Designing an antibody Fv against glutaredoxin

The starting design is an antibody Fv that sits on glutaredoxin mainly through its VH loops.

Target: MTQNDVMIYSLSTCSHCKSTKRLLNECSVAYDFVDVDLTTGDERKAILDDIKKINPNCTFPTIKINDRVIVGYKEQEIREALGIS

Starting design: VH: DVQLQESGPSLVKPSQTLSLTCSVTGDTSGIWFWSWIRKFPGNRLEYMGYVFFNGYAFYNPSLKSRISITRDTSKNQYYLDLNSVTTEDTATYYCANLDLDYWGQGTLVTVSA VL: DIVLTQSPATLSVTPGNSVSLSCRASQSIDNRLHWYQQKSHESPRLLIKYASTLESGIPSRFRGRGRGTRFRLSINSVETEDFGMYFCQQSTEFPFTFGGGTKLEIK

The predicted pose of the binder on its target:
Amino acid sequence: MTQNDVMIYSLSTCSHCKSTKRLLNECSVAYDFVDVDLTTGDERKAILDDIKKINPNCTFPTIKINDRVIVGYKEQEIREALGIS
Amino acid sequence: DVQLQESGPSLVKPSQTLSLTCSVTGDTSGIWFWSWIRKFPGNRLEYMGYVFFNGYAFYNPSLKSRISITRDTSKNQYYLDLNSVTTEDTATYYCANLDLDYWGQGTLVTVSA
Amino acid sequence: DIVLTQSPATLSVTPGNSVSLSCRASQSIDNRLHWYQQKSHESPRLLIKYASTLESGIPSRFRGRGRGTRFRLSINSVETEDFGMYFCQQSTEFPFTFGGGTKLEIK
Repeated sequence: MTQNDVMIYSLSTCSHCKSTKRLLNECSVAYDFVDVDLTTGDERKAILDDIKKINPNCTFPTIKINDRVIVGYKEQEIREALGIS
Repeated sequence: DVQLQESGPSLVKPSQTLSLTCSVTGDTSGIWFWSWIRKFPGNRLEYMGYVFFNGYAFYNPSLKSRISITRDTSKNQYYLDLNSVTTEDTATYYCANLDLDYWGQGTLVTVSA
Repeated sequence: DIVLTQSPATLSVTPGNSVSLSCRASQSIDNRLHWYQQKSHESPRLLIKYASTLESGIPSRFRGRGRGTRFRLSINSVETEDFGMYFCQQSTEFPFTFGGGTKLEIK
């Protein structure tokens, strides 16, 4: 079984973020995520700084699959990065 | 320090659009989300929605398509539009940050014929 | 939506005595419960975040505790400046709902 390191930077209220999580759940793909709107203080600042390094516009979702970054809910790109169809 | 100040009409007629402005001054570094809250007669508070600094806005489903929250970063202003108001929208309206540790003074808006 | 139920609705106390206010959530919100004070003609003021963390500048006579669905705000030796409304609020899932409030008044 191929292991992927998947992180979703999201907002809990964002529909495209929910779509990303739903896709990964339906495909039984393990992932980590952070809902930035549910963080606060220094943690939020650190997370936003990290997002800006890989997506300067700081838009959601920002999806990191191993070393690949996908900005926005792009189902086909996500499937390709995960090696699924 | 951050200061928020609501401005707009104190009286709005039913079926009209309630439009409010939140003017923000001071050091806003570290604040990326801005919100609107209202307090009804009888002390019920409602979180109406928020806007992220890049313009993404999110709304309480109870307000559905009636609400719009927008921003003008060049003016440090955030806006609330609530359309098709009724007397049940009479409340004190506050702007705040997402985490609700900075609040404006509040502005009473009465919806009456 | 997550419903927060505060009790009692009104709490009368003589200054110098201690009180405890209750907030109950309709589902687990872990520790993501915050307490606000609102005095007449003022904006709400954050007292306690994440159930038990005292906000900077808030007197140590205020204490919060709880986790899951049951939360309490305690005020040791109530002072005259403490009278007003107290609200709980959850930040687990949007919309971030508020309790109905407890009015703390002089006995």

All structures and outcomes here are model predictions, not experimental findings. Numbering is sequential along each chain; binder residues carry VH or VL, and unprefixed residues are the target's.

VH Phe33 lies against Leu11, Val36, Asp37 and Arg44, while CDR-H2 spreads aromatic side chains over the target loops around Thr13 and Phe60. VH Asp99 pairs with Arg44, and VL reaches Thr13, Leu38 and Thr40. Each mutant is compared with the template, the best design so far.

1. VH F33H puts histidine in place of the ring touching Leu11, Val36, Asp37 and Arg44. Predicted affinity falls. The mutant cannot be placed reliably, so a dislike of polarity here is only an inference.

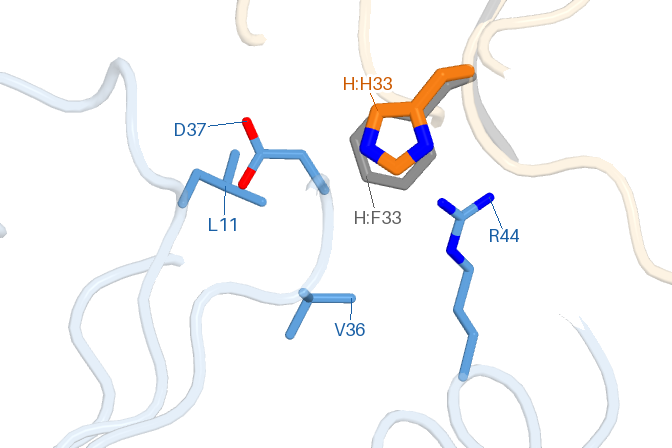
VH F33H overlaid on the template's pose, with the old side chain gray, the new one orange, and target Leu11, Val36, Asp37 and Arg44 blue. Only one of the repeated predictions is pictured each time, with dashes for its possible hydrogen bonds; only those that persist from model to model count as bonds in the text.

2. VH F33Y/N54I adds a hydroxyl to that same ring and replaces an asparagine hydrogen-bonded to the Cys58 backbone. The result is a fall in predicted affinity. With no dependable pose, the cause is unclear, and either mutation could be responsible.

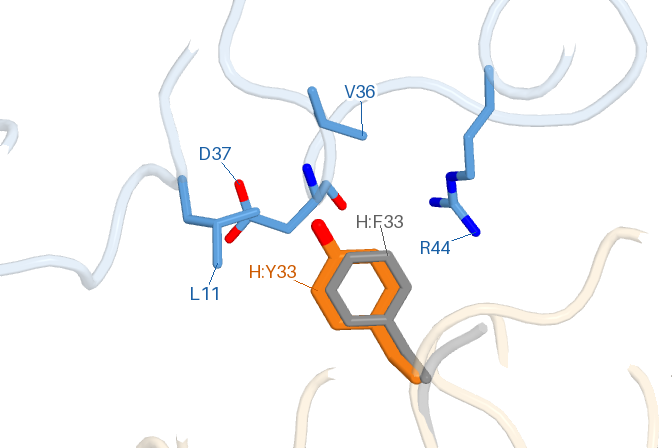
VH F33Y overlaid on the template's pose, beside Leu11, Val36, Asp37 and Arg44.

3. VH F52N swaps the ring resting on Leu48 and Phe60 for a small amide. Predicted affinity falls. The new arrangement is uncertain, but asparagine probably covers these hydrophobic residues poorly.

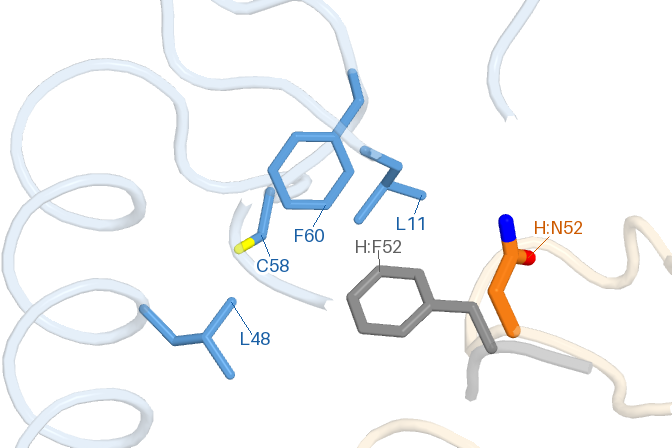
VH F52N with Leu11, Leu48, Cys58 and Phe60.

4. VH Y50D/F58L changes a tyrosine hydrogen-bonded to Thr13 and Asp37, and a phenylalanine touching Leu11, Thr13 and Cys14. For this pair, predicted affinity falls. No trustworthy pose emerges, though repulsion between the new carboxylate and Asp37 is plausible.

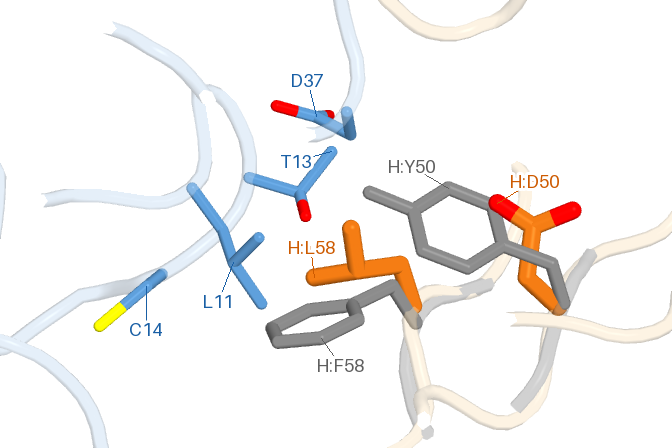
VH Y50D/F58L overlaid on the template's pose, near Leu11, Thr13, Cys14 and Asp37.

5. VL F94Q replaces a ring lying on Thr13 with glutamine. Predicted affinity rises sharply, and the mutant becomes the template. Glutamine keeps that contact and may suit the polar threonine better. Neighbouring changes may also contribute: VH Tyr56 leaves Thr59 and Phe60 for Leu11 and a hydrogen bond to the Thr13 backbone, and VH Phe52 gains Cys58, although VH Tyr50 loses its packing against Thr13.

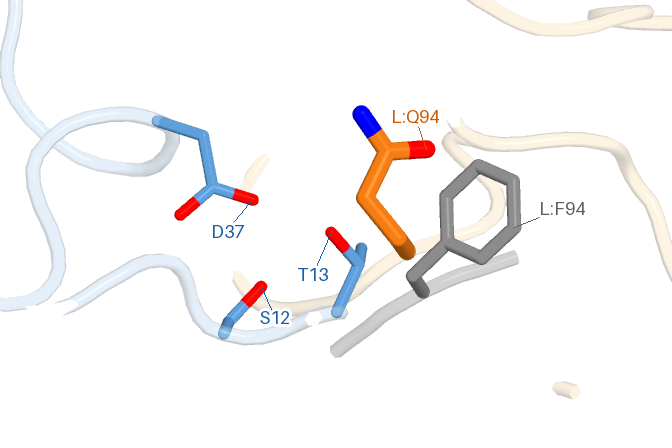
VL F94Q with Ser12, Thr13 and Asp37.

6. VH D99N neutralizes the aspartate that touches Thr40 and forms a salt bridge with Arg44. A large fall in predicted affinity follows. Asparagine still meets Thr40 and hydrogen-bonds to Arg44, which VH Trp32 now also touches. Since the shape hardly changes, the charge appears to be what matters.

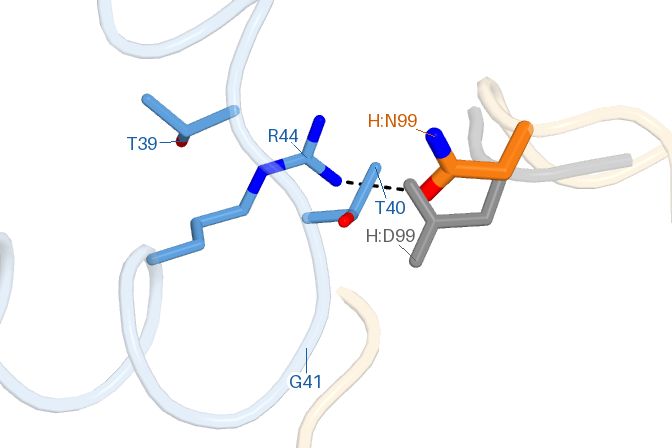
VH D99N with Thr39, Thr40, Gly41 and Arg44.

7. VH F33L substitutes an aliphatic side chain for the ring among Leu11, Val36, Asp37 and Arg44. Predicted affinity falls steeply. Leucine only grazes Arg44 and Leu48, and VH Tyr56 loses a hydrogen bond to the Cys14 backbone. Hydrophobicity alone seems insufficient without the ring's reach and flat shape.

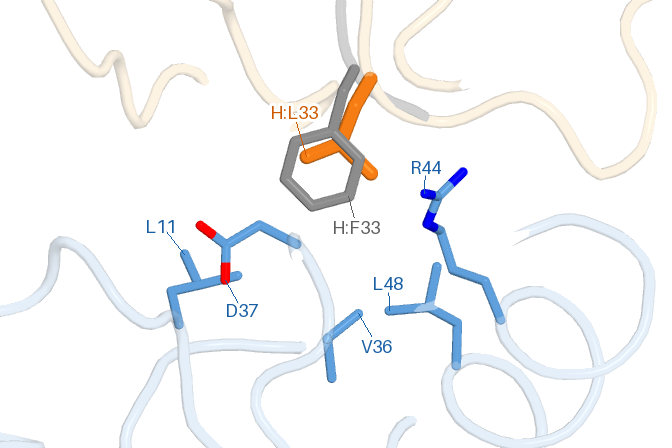
VH F33L with Leu11, Val36, Asp37, Arg44 and Leu48.

8. VH Y50F/F52W removes the hydroxyl bonded to Thr13 and enlarges the ring against Leu48, Cys58 and Phe60. Here predicted affinity falls a long way. VH Phe50 still meets Asp37, and the tryptophan keeps its predecessor's partners. The missing hydrogen bond is a likely cost, but the added bulk could also hurt.

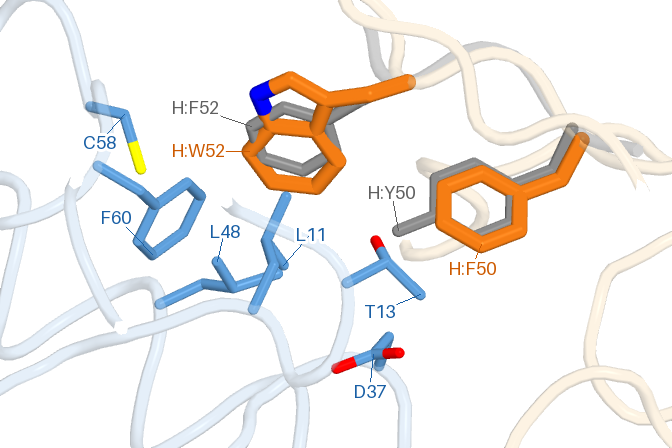
VH Y50F/F52W with Thr13, Asp37, Leu48, Cys58 and Phe60.

9. VH Y56I/L98I replaces a tyrosine that touches Leu11 and hydrogen-bonds to Thr13 and Cys14, along with a leucine against Asp37 and Arg44. Predicted affinity falls. VH Ile56 contacts Phe60 instead, and VH Ile98 keeps only Asp37. Either loss may outweigh the contacts gained elsewhere with Asn57 and Leu38.

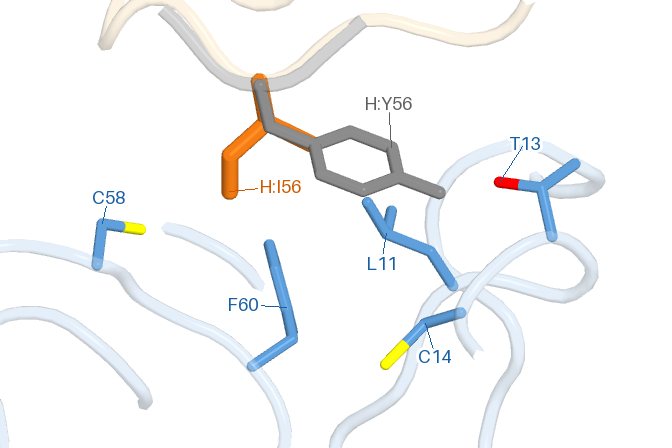
VH Y56I with Leu11, Thr13, Cys14 and Phe60.

10. VH Y56R alters only that tyrosine beside Leu11, Thr13 and Cys14. Again, predicted affinity falls. Arginine retains Leu11 but loses the hydrogen bonds, and a new bond from VH Asn54 to the Asn57 backbone does not compensate. A rigid ring probably positions a polar group better here than a flexible chain does.

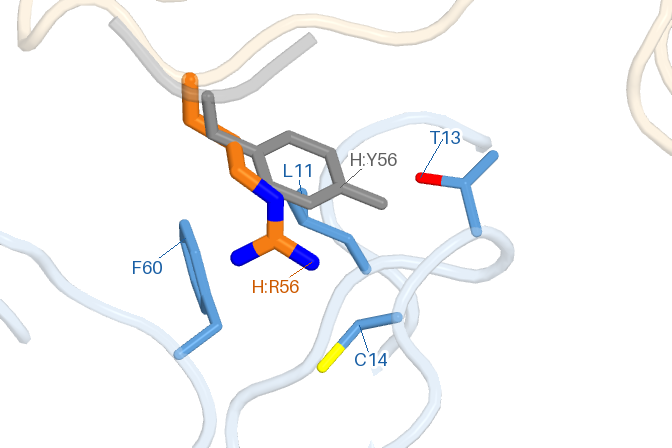
VH Y56R with Leu11, Thr13, Cys14 and Phe60.

11. VH Y50R/D99L exchanges the tyrosine at Thr13 and Asp37 and the aspartate at Thr40 and Arg44. Predicted affinity falls heavily. The pose is unresolved, but leucine cannot form a salt bridge, so the result fits the charge requirement suggested by mutant 6.

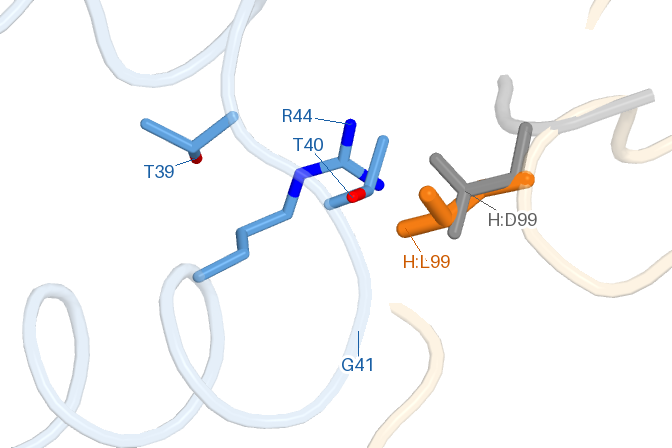
VH D99L overlaid on the template's pose, near Thr39, Thr40, Gly41 and Arg44.

12. VL Y50F/T92R removes a hydroxyl bonded to Thr40 and replaces a threonine that just brushes Leu38. Predicted affinity rises, and both mutations join the template. VL Phe50 still rests on Thr40, VL Arg92 scarcely reaches Leu38, and VH Tyr56 loses its bond to the Cys14 backbone. These contacts do not explain the gain.

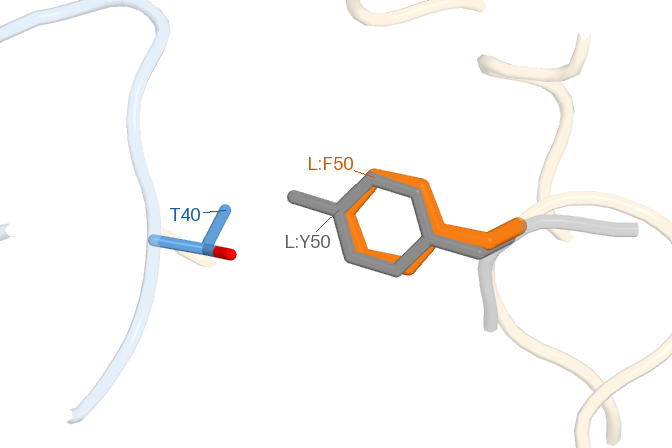
VL Y50F with Thr40.

13. VH L98Y/VL R32H changes the leucine against Asp37 and Arg44 and the arginine bonded to the Leu38 backbone. The fall in predicted affinity is large. VH Tyr98 hydrogen-bonds to the Asp37 backbone but leaves Arg44, and histidine only skims Leu38. VH Phe33 also loses Val36 and VH Tyr50 loses Asp37, suggesting that the bulkier tyrosine may disturb its neighbours.

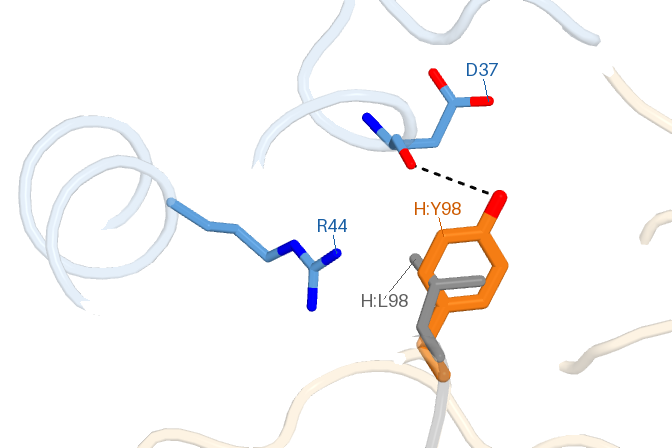
VH L98Y with Asp37 and Arg44.

14. VH I31D puts a charge in place of an isoleucine with no lasting target contact. Predicted affinity is essentially unchanged, and the template stays. Aspartate finds no stable partner either, which probably explains the indifference.

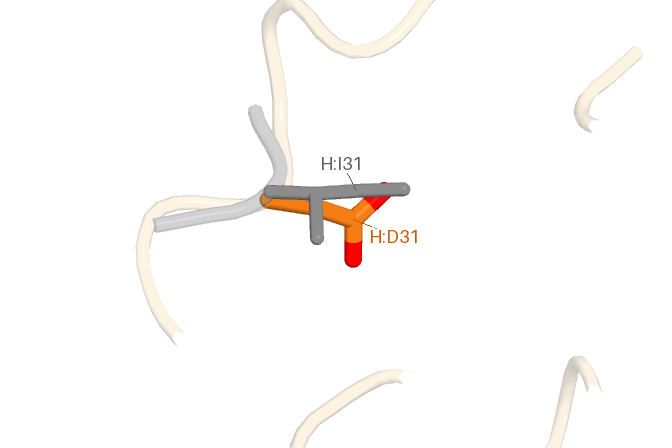
VH I31D, with no target residue near enough to draw.

15. VH W32D/VL R32K replaces a tryptophan lying on Leu48 and Lys52 and the arginine bonded to the Leu38 backbone. Predicted affinity rises, making this the template. Aspartate keeps Leu48, VH Phe53 picks up Lys52, and the new lysine makes no persistent contact. An acid may suit the positive charge near Lys52, but no salt bridge appears, and neither mutation is tested alone.

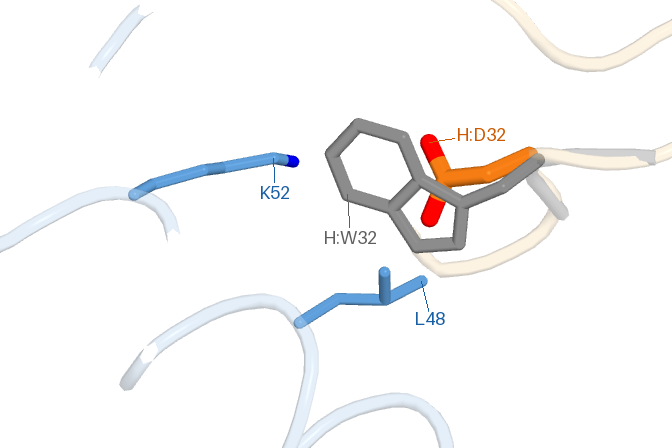
VH W32D with Leu48 and Lys52.

16. VH F33V/L98F shrinks the residue among Leu11, Val36, Asp37 and Arg44 while enlarging the one against Asp37 and Arg44. Predicted affinity falls sharply. VH Phe98 keeps those partners, but valine hardly reaches Arg44, and VH Phe52 trades Cys58 for Leu11. As in mutant 7, the vacated ring site is the likely problem.

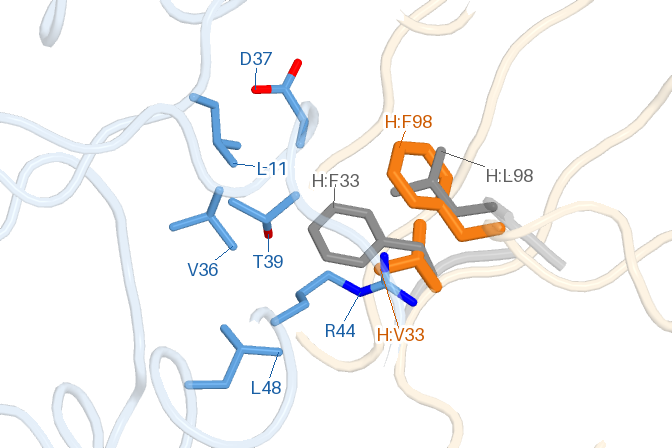
VH F33V/L98F with Leu11, Val36, Asp37 and Arg44.

17. VH Y50V/Y56A shortens both tyrosines that hydrogen-bond to Thr13; the first also bonds to Asp37, and the second touches Leu11. There is a steep fall in predicted affinity. Valine holds no consistent contact and alanine merely brushes Leu11, so both seem too short, besides lacking hydroxyls.

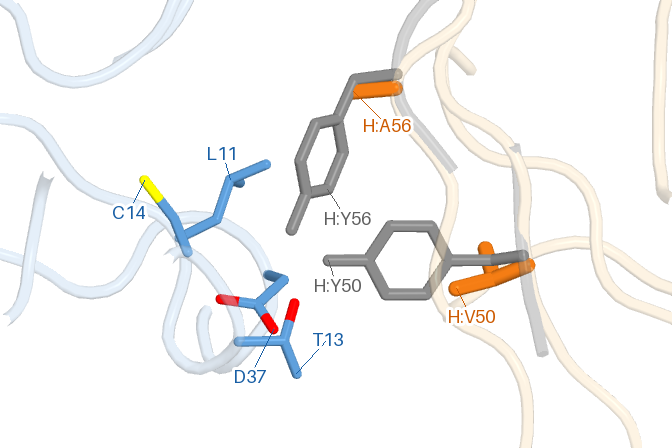
VH Y50V/Y56A with Leu11, Thr13, Cys14 and Asp37.

18. VH F58Y/D99F adds a hydroxyl to a ring on Thr13 and replaces the aspartate engaging Thr40, the Gly41 backbone and Arg44. Predicted affinity falls greatly. VH Tyr58 stays on Thr13, whereas VH Phe99 keeps only Thr40. Losing the salt bridge and backbone hydrogen bond probably dominates.

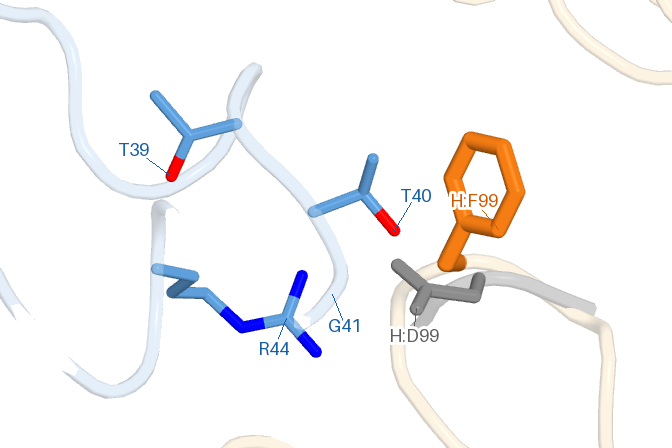
VH D99F with Thr39, Thr40, Gly41 and Arg44.

The best design is mutant 15, which carries VH W32D and VL R32K/Y50F/T92R/F94Q. Its predicted affinity is far above that of the starting design, and its interface is modelled with confidence.

Final design: VH: DVQLQESGPSLVKPSQTLSLTCSVTGDTSGIDFWSWIRKFPGNRLEYMGYVFFNGYAFYNPSLKSRISITRDTSKNQYYLDLNSVTTEDTATYYCANLDLDYWGQGTLVTVSA VL: DIVLTQSPATLSVTPGNSVSLSCRASQSIDNKLHWYQQKSHESPRLLIKFASTLESGIPSRFRGRGRGTRFRLSINSVETEDFGMYFCQQSREQPFTFGGGTKLEIK

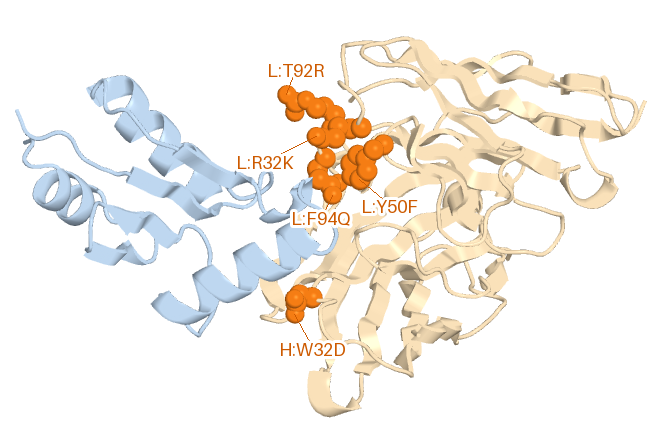
The final complex, with glutaredoxin pale blue, the Fv pale orange and the mutated side chains as orange spheres.

The predictions favor an interface carried by VH. It wants phenylalanine at VH 33 against Leu11, Val36, Asp37 and Arg44, and a negative charge at VH 99 facing Arg44. Tyrosines at VH 50 and VH 56 supply reach and hydrogen bonds around Thr13, phenylalanine at VH 52 covers Leu48, Cys58 and Phe60, and leucine suits VH 98. The evidence for VH 50 and VH 98 comes only from paired mutations.

Around this core, the predictions clearly favor glutamine over phenylalanine at VL 94, while VL Y50F/T92R and VH W32D/VL R32K are supported only as pairs. They argue against neutralizing VH Asp99, shrinking the central aromatic residues, or giving up the hydrogen bonds to Thr13.